Redesigning a minibinder against an ASCH domain

A phenylalanine sits in a loop of the target, an ASCH domain-containing protein, with an aspartate next to it and a tyrosine a few residues on. These residues and a nearby strand form much of the site for an 89-residue minibinder. Structures and outcomes here are computed, not measured, with binding judged from predicted complexes.

Target sequence: MTHVMKLQSSSFDKIKQGKKIIEVRLYDEKRRDIKIGDMIEFKRESEQTENVKAKVVGLLNYKTFTDLANDFSASYFGYPDKEDLLKSIFTFYTKEQEEKYTVLGIRIKLIT

Starting binder: MSEKLKKIYKKLLKEYPGAFQIGAPENKEGPTPEEIEAILQEYLEKGKPPVVVIFRNEKSRFSKEVLEIIVDFAYKHSDKGINAIIIQE

Predicted starting complex, target first:
């Protein structure tokens, strides 16, 4: 199965360059359909004709974003440290959403 | 929330029957980095493609270093069927 995900340009570039190897999302109804071996087509939000394809090689189900960020170096997410990572995450998501859905880390492998 | 994660775990076991499971014993040290590498390498050499499923809680945690080894190993050998699933309570 192929899933489409939009990314901000910085995250898109990090994934394309191999600098970001775990993508993080709420574990909402759409994300619960993601399975090991599935494909993800990442699209740059500002220019949706550009894409990068990746295979799902890991699924990391965590209660909170902080718990996930504590278990892996910030570089896995494309950030220099945990503070910058969590600051960025919470510009997109609220604590209420985190409590409602839980979180998902997606370990990706680029398909070139 | 604990009940949500237990439901996720049960769902994943149905989706990946025969998946290899690694747990950290309660109130004991989990596998060292060297031990986890040996476990994963042994499964790779057996030629049976495993999905590694880990269920953890507050009392039975793997170290950060071990978790990174697991996901890096899955990345390296995913074409051979080795993949990682981690469920953290």
């Amino acid at each position: 199965m192929t899933h489409v995900m939009k990314l901000q340009s910085s995250s898109f570039d990090k994934i394309k360059q191999g600098k970001k190897i775990i993508e993080v999302r709420l574990y909402d109804e759409k994300r619960r359909d993601i399975k090991i071996g599935d494909m993800i087509e990442f699209k740059r939000e500002s220019e949706q004709t550009e894409n990068v394809k990746a295979k799902v090689v890991g699924l990391l189900n965590y209660k909170t974003f902080t718990d996930l960020a504590n278990d892996f170096s910030a570089s896995y997410f494309g950030y220099p440290d945990k503070e910058d990572l969590l600051k960025s995450i919470f510009t997109f998501y609220t604590k209420e959403q985190e409590e409602k859905y839980t979180v998902l880390g997606i370990r990706i492998k680029l398909i070139t | 929330m604990s009940e949500k994660l237990k439901k996720i775990y049960k769902k994943l076991l149905k989706e990946y029957p025969g998946a290899f499971q690694i747990g950290a014993p309660e109130n004991k040290e989990g596998p060292t980095p060297e031990e986890i590498e040996a476990i994963l390498q042994e499964y790779l050499e057996k030629g049976k493609p495993p999905v590694v499923v880990i269920f953890r809680n507050e009392k039975s945690r793997f170290s950060k270093e071990v978790l990174e080894i697991i996901v890096d190993f899955a990345y390296k050998h995913s074409d051979k069927g080795i993949n990682a699933i981690i469920i953290q309570e």

The phenylalanine is target F72, and K64, L67, E68 and V71 of the binder's third helix gather around it. In the binder's third strand, A84, I86 and Q88 form backbone hydrogen bonds with target V57, L59 and N61. Each step alters the template, the best design so far, and its changes carry forward only if predicted binding improves.

What R56N+E68D+Y75W does, basically, is sharply reduce predicted binding. In the template, binder R56 forms a salt bridge from the second strand to target D71, E68 hydrogen-bonds to target S73, and Y75 lies against target R107 and K109. The variant cannot be placed reliably, so the lost charge, shorter acid and larger ring are all suspects.

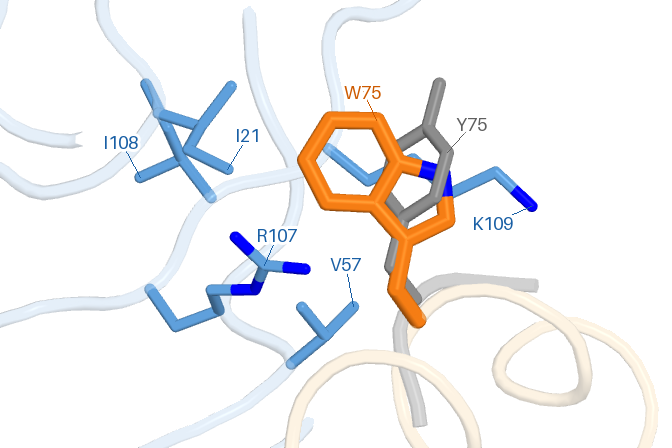
Y75W near target V57, R107 and K109, with the old side chain gray, the new one orange and target residues blue. Throughout, dashed lines are the polar contacts of just the one model drawn; the text follows the consensus of the predictions, so the two can differ.

What is modeled in this case is Y16F+L67I+A74M, and it appears to impair binding severely. No dependable complex emerges. Binder loop residue Y16 loses the hydroxyl that probably supplies its hydrogen bond to the target I36 backbone. Isoleucine reshapes the helix surface facing target D71 and F72, while methionine adds bulk where alanine only grazes target V57.

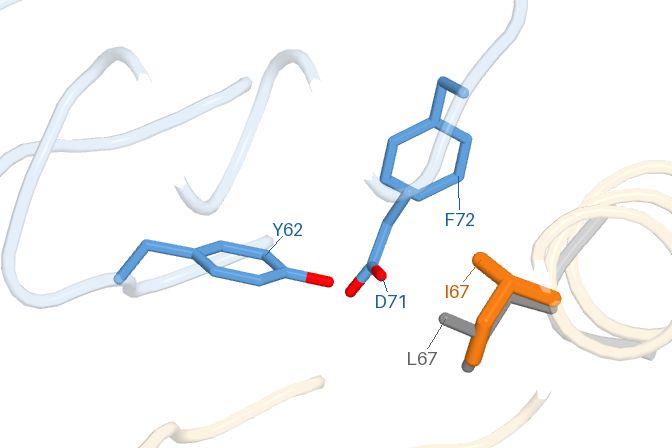
L67I beside target Y62, D71 and F72.

K4G+A74R+A84M: a far worse predicted binder, with no trustworthy placement. Binder K4 has no lasting target contact, though glycine may loosen the first helix. Both binder alanines lie near target V57, where long side chains could crowd the strand pairing.

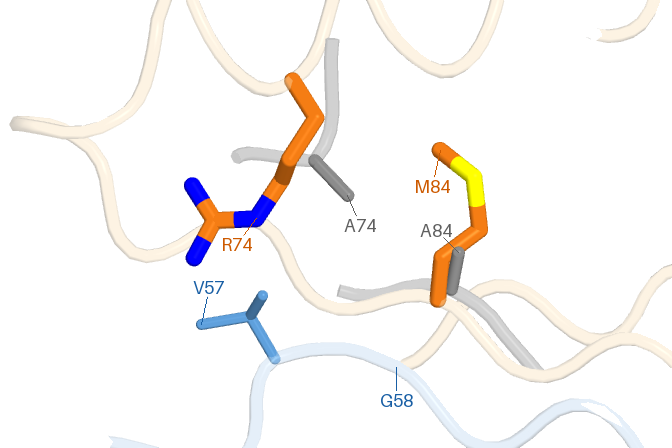
A84M and A74R near target V57 and G58.

What V71I+A84F+I85F does is lower predicted binding. Binder I71 reaches target Y76 as well as F72, F84 meets target G58, L60 and R107, and F85 touches target L59 as well as I36. However, binder position 84 loses its backbone bond to target V57, and binder N83 loses contact there too. The added packing may come at the expense of strand pairing.

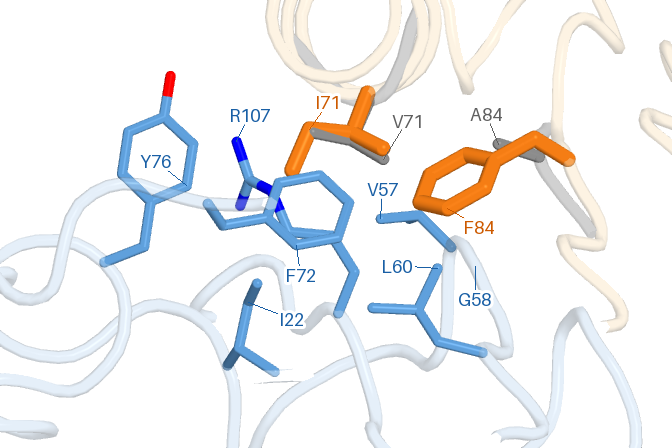
A84F and V71I among target V57, L60, F72, Y76 and R107.

Modeled here is M1I+K64E+Y75F, and it appears to weaken binding. Binder F75 stays against target R107 and K109, E64 adds a bond to the target S73 backbone, and I1 finds target K63. Meanwhile binder E68 loses its contact with target F72 and a hydrogen bond to S73, perhaps displaced by the new acid one helical turn away.

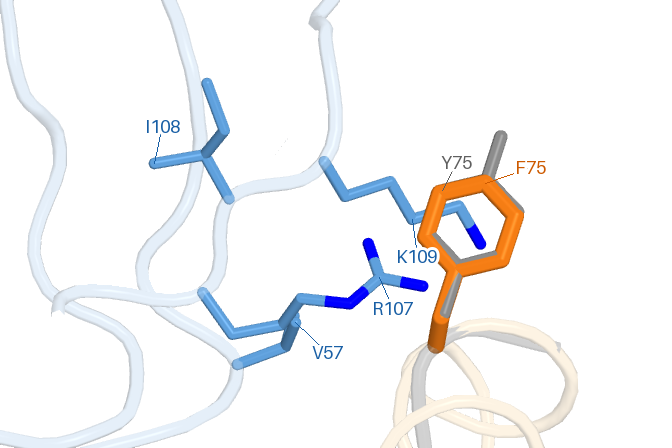
Y75F beside target R107, I108 and K109.

K11E+K64L+N83M: a much poorer binder in prediction. Binder K11 has no regular target partner, whereas K64 rests on target D71 and F72, and N83 on target I36 and V57. The latter two changes are thus likelier causes, but the complex is too uncertain to show what happens.

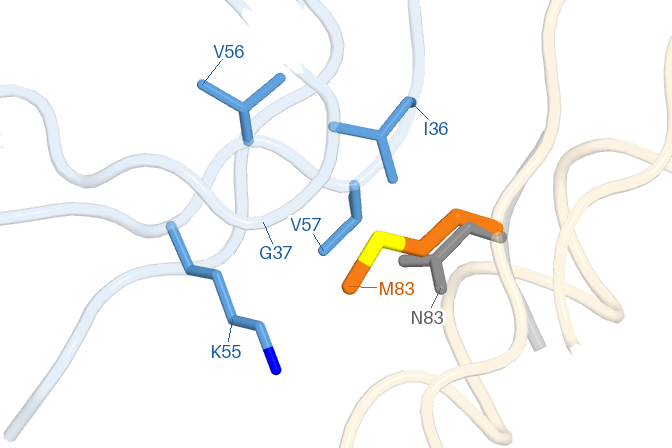
N83M near target I36, K55 and V57.

What K64M+A74R+Q88M does is cut predicted binding steeply, leaving no reliable arrangement of the chains. The binder loses a positive charge beside target D71, gains bulk near target V57, and gives up an amide against target Y62. Every enlargement of binder A74 so far accompanies a large loss, which suggests limited room.

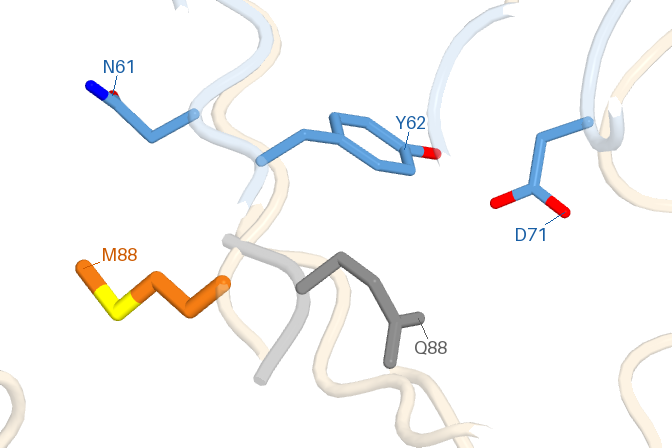
Q88M near target N61, Y62 and D71, with the variant laid onto the earlier design's pose.

The next model carries E68R+Y75H+Q88R, and binding appears greatly impaired. Binder R88 gains a salt bridge to target D71, and H75 still meets target R107 and K109. But binder R68 merely brushes target F72, giving up glutamate's hydrogen bonds to target S73 and its contact with Y76. That loss plausibly outweighs the new charge pair.

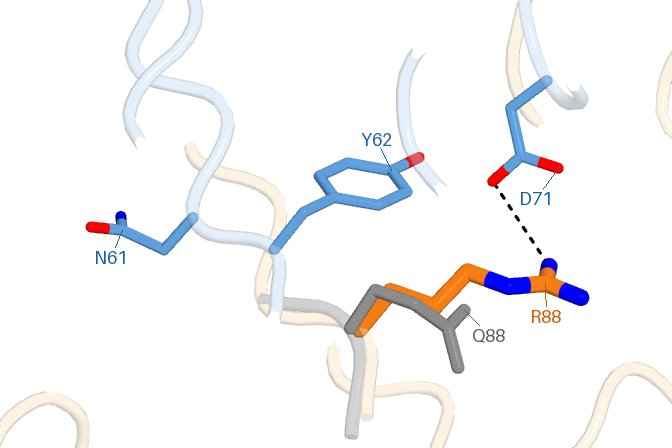
Q88R beside target N61, Y62 and D71.

L5Q+L13K+Q88Y: a better predicted binder, and the new template. Binder Y88 keeps the backbone bond to target N61 and the packing against Y62, and its larger side chain also reaches target D67. Positions 5 and 13, in the binder's first helix, make no persistent target contact before or after. The tyrosine offers the most visible explanation, although its effect is not isolated.

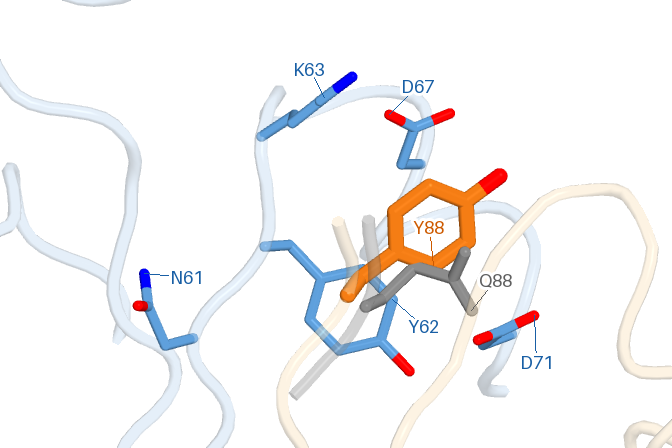
Q88Y among target N61, Y62 and D67.

What Q21V+N27G+Y88K does, basically, is reduce predicted binding. Binder K88 holds on to target N61 and Y62 but loses D67, and the template's salt bridge between binder D72 and target R107 disappears. Binder positions 21, in the first strand, and 27, in a loop, stay off the interface, though they might act through the fold.

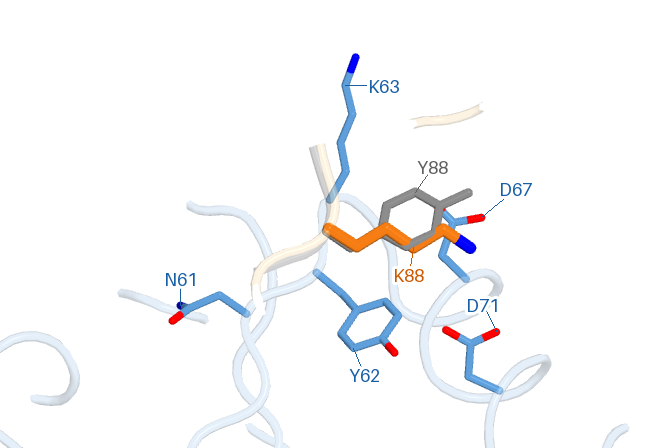
Y88K near target N61, Y62 and D67.

What is modeled in this step is K64T+V71Q+I87Q, and it appears to damage binding badly. Binder T64 and Q71 both retain contact with target F72, and position 87 remains peripheral, so the contacts do little to explain the drop. One possibility is that a polar amide is costly to bury where valine meets the rings of target F72 and Y76.

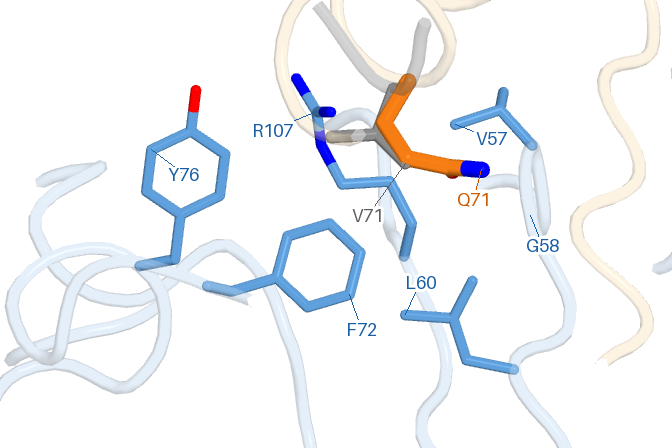
V71Q among target L60, F72, Y76 and R107.

R61K+N83G+Y88K: a stronger predicted binder, which becomes the template. This time binder K88 stays against target D67 and forms a salt bridge with it. Binder G83 only skims target I36 and V57, where asparagine packs, but nearby binder S78 gains a backbone hydrogen bond to target K55. Binder loop position 61 stays out of contact. Since Y88K also appears in a losing step, its value seems to depend on the accompanying changes, or the gain comes from them.

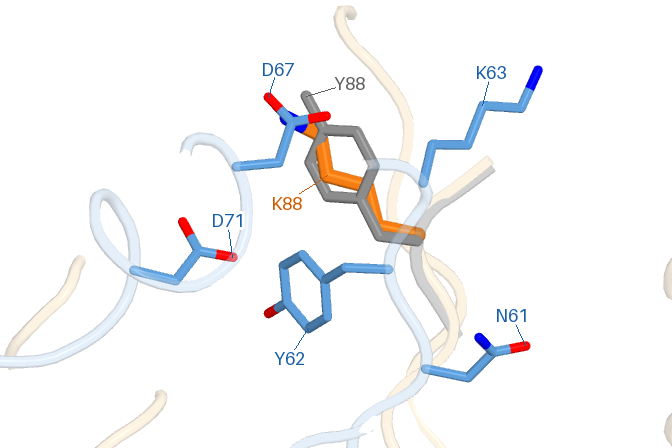
Y88K beside target Y62, K63 and D67.

What Y16G+D72E+I85V does is weaken predicted binding. Glycine removes binder Y16's packing and hydrogen bond at target I36, although the smaller binder V85 still touches that residue. Binder E72 preserves the polar links to target Y76 and R107 but no longer packs against Y76. Thinner packing in both places is a reasonable explanation.

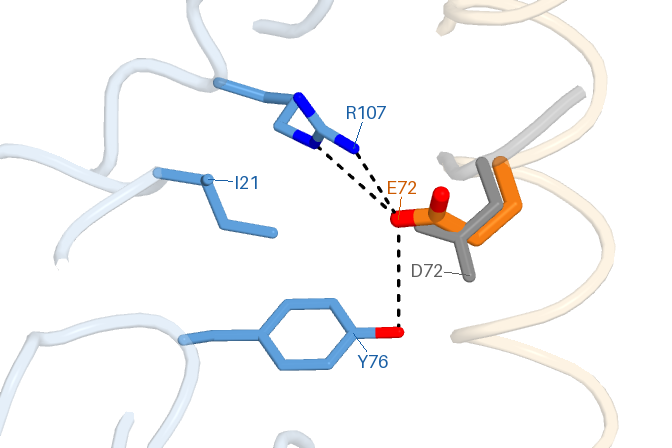
D72E near target I21, Y76 and R107.

Modeled next is E15R+K64R+E89A, and it appears to leave binding about the same, so the template stands. Binder R15 turns a salt bridge with target K35 into a meeting of like charges. Binder R64 keeps target D71 and F72 and adds S73, while the terminal A89 settles against target N61 and Y62. Gains and losses may cancel, or each may be small.

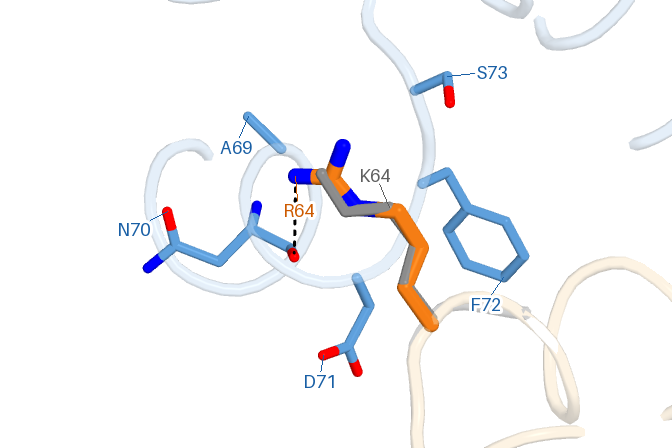
K64R beside target D71, F72 and S73.

K64H+K76D+G83H: a worse predicted binder. Binder H64 adds hydrogen bonds to target S73, H83 restores packing at target I36 and V57, and position 76 still hardly reaches target K109. Binder A74 slips away from target V57, but the contacts give no clear reason for the decline.

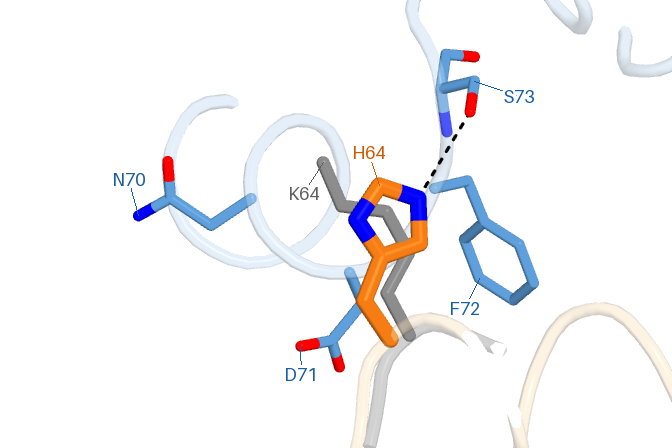
K64H near target N70, D71, F72 and S73.

What E58D+D79L+K88M does, basically, is leave predicted binding as it was, and the template is retained. Binder M88 keeps the backbone bond and packing but cannot form lysine's salt bridge with target D67. Shortening binder E58 withdraws a negative charge from that same aspartate, which may compensate. Binder loop position 79 stays at the fringe, near target K55.

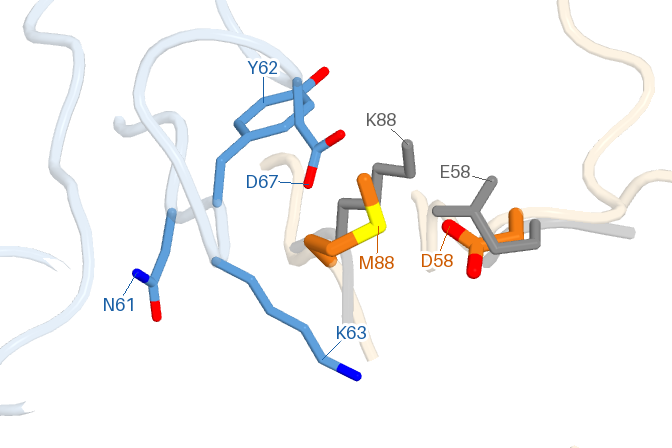
K88M and E58D near target Y62, K63 and D67.

The model in this case carries K64Y+D72P+K88V, and binding appears severely impaired, with no credible complex. Proline removes the binder carboxylate that links target Y76 and R107, and probably distorts the third helix. The other changes strip positive charges from beside target D71 and D67.

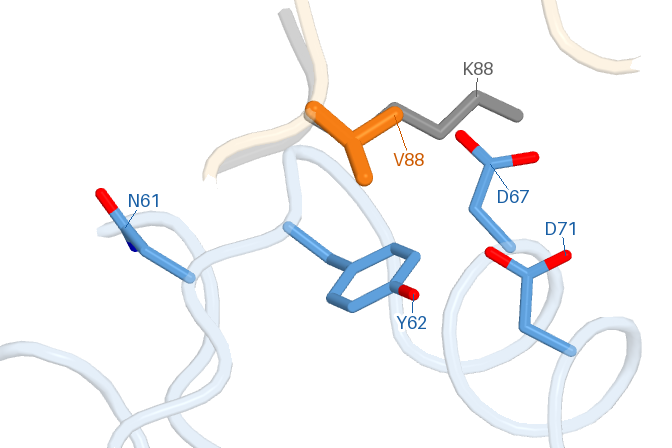
K88V among target N61, Y62, D67 and D71.

L67Y+E68K+I87T: a far weaker predicted binder. Binder K68 touches target Y76 but loses the hydrogen bonds to S73, as arginine does at this position. Binder Y67 still meets target D71 and F72, yet binder K64 shifts from target F72 to N70, possibly pushed by the larger ring. Binder position 87 remains marginal beside target N61.

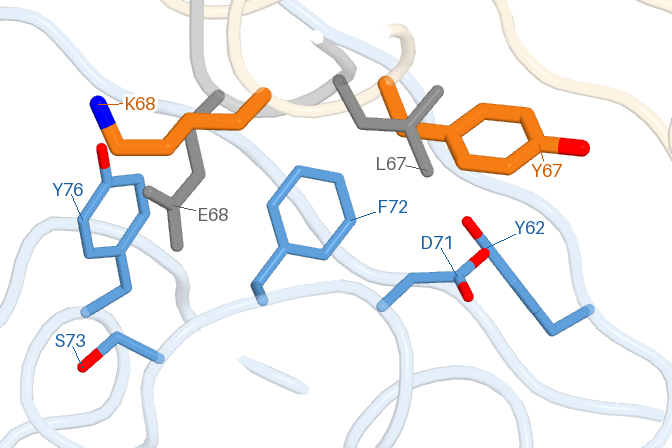
L67Y and E68K beside target D71, F72, S73 and Y76.

The best design is the template from the twelfth step. It carries L5Q+L13K+R61K+N83G+Q88K relative to the start and is predicted to bind far better, with a confidently modeled interface.

Final binder: MSEKQKKIYKKLKKEYPGAFQIGAPENKEGPTPEEIEAILQEYLEKGKPPVVVIFRNEKSKFSKEVLEIIVDFAYKHSDKGIGAIIIKE

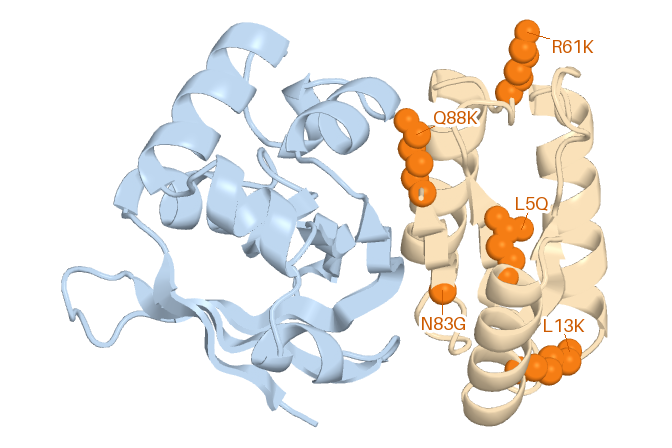
The whole final complex, with the target pale blue, the binder pale orange and side chains that differ from the start as orange spheres.

The predictions favor a binder that pairs a strand with target V57, L59 and N61 and lays a helix across target F72 and Y76. Because the changes come in groups, preferences at single positions are inferences. Along the binder strand, they favor a small A84, isoleucines at 85 and 86, and a side chain at 88 that reaches target Y62 and D67. Lysine, tyrosine and methionine can each do so in a suitable background.

On the binder helix, the favored pattern is lysine or arginine at 64, aliphatic L67 and V71 against target F72, glutamate at 68 for target S73, aspartate at 72 for target Y76 and R107, a small A74, and tyrosine at 75 against target R107 and K109. Binder Y16 at target I36 and binder R56 at target D71 complete the interface. The predictions disfavor designs with bulk at binder 74 or 84, positive charge at 68, a polar residue at 71 or proline in the helix, and added contacts do not appear to make up for disturbing the strand pairing or the hydrogen bonds to target S73.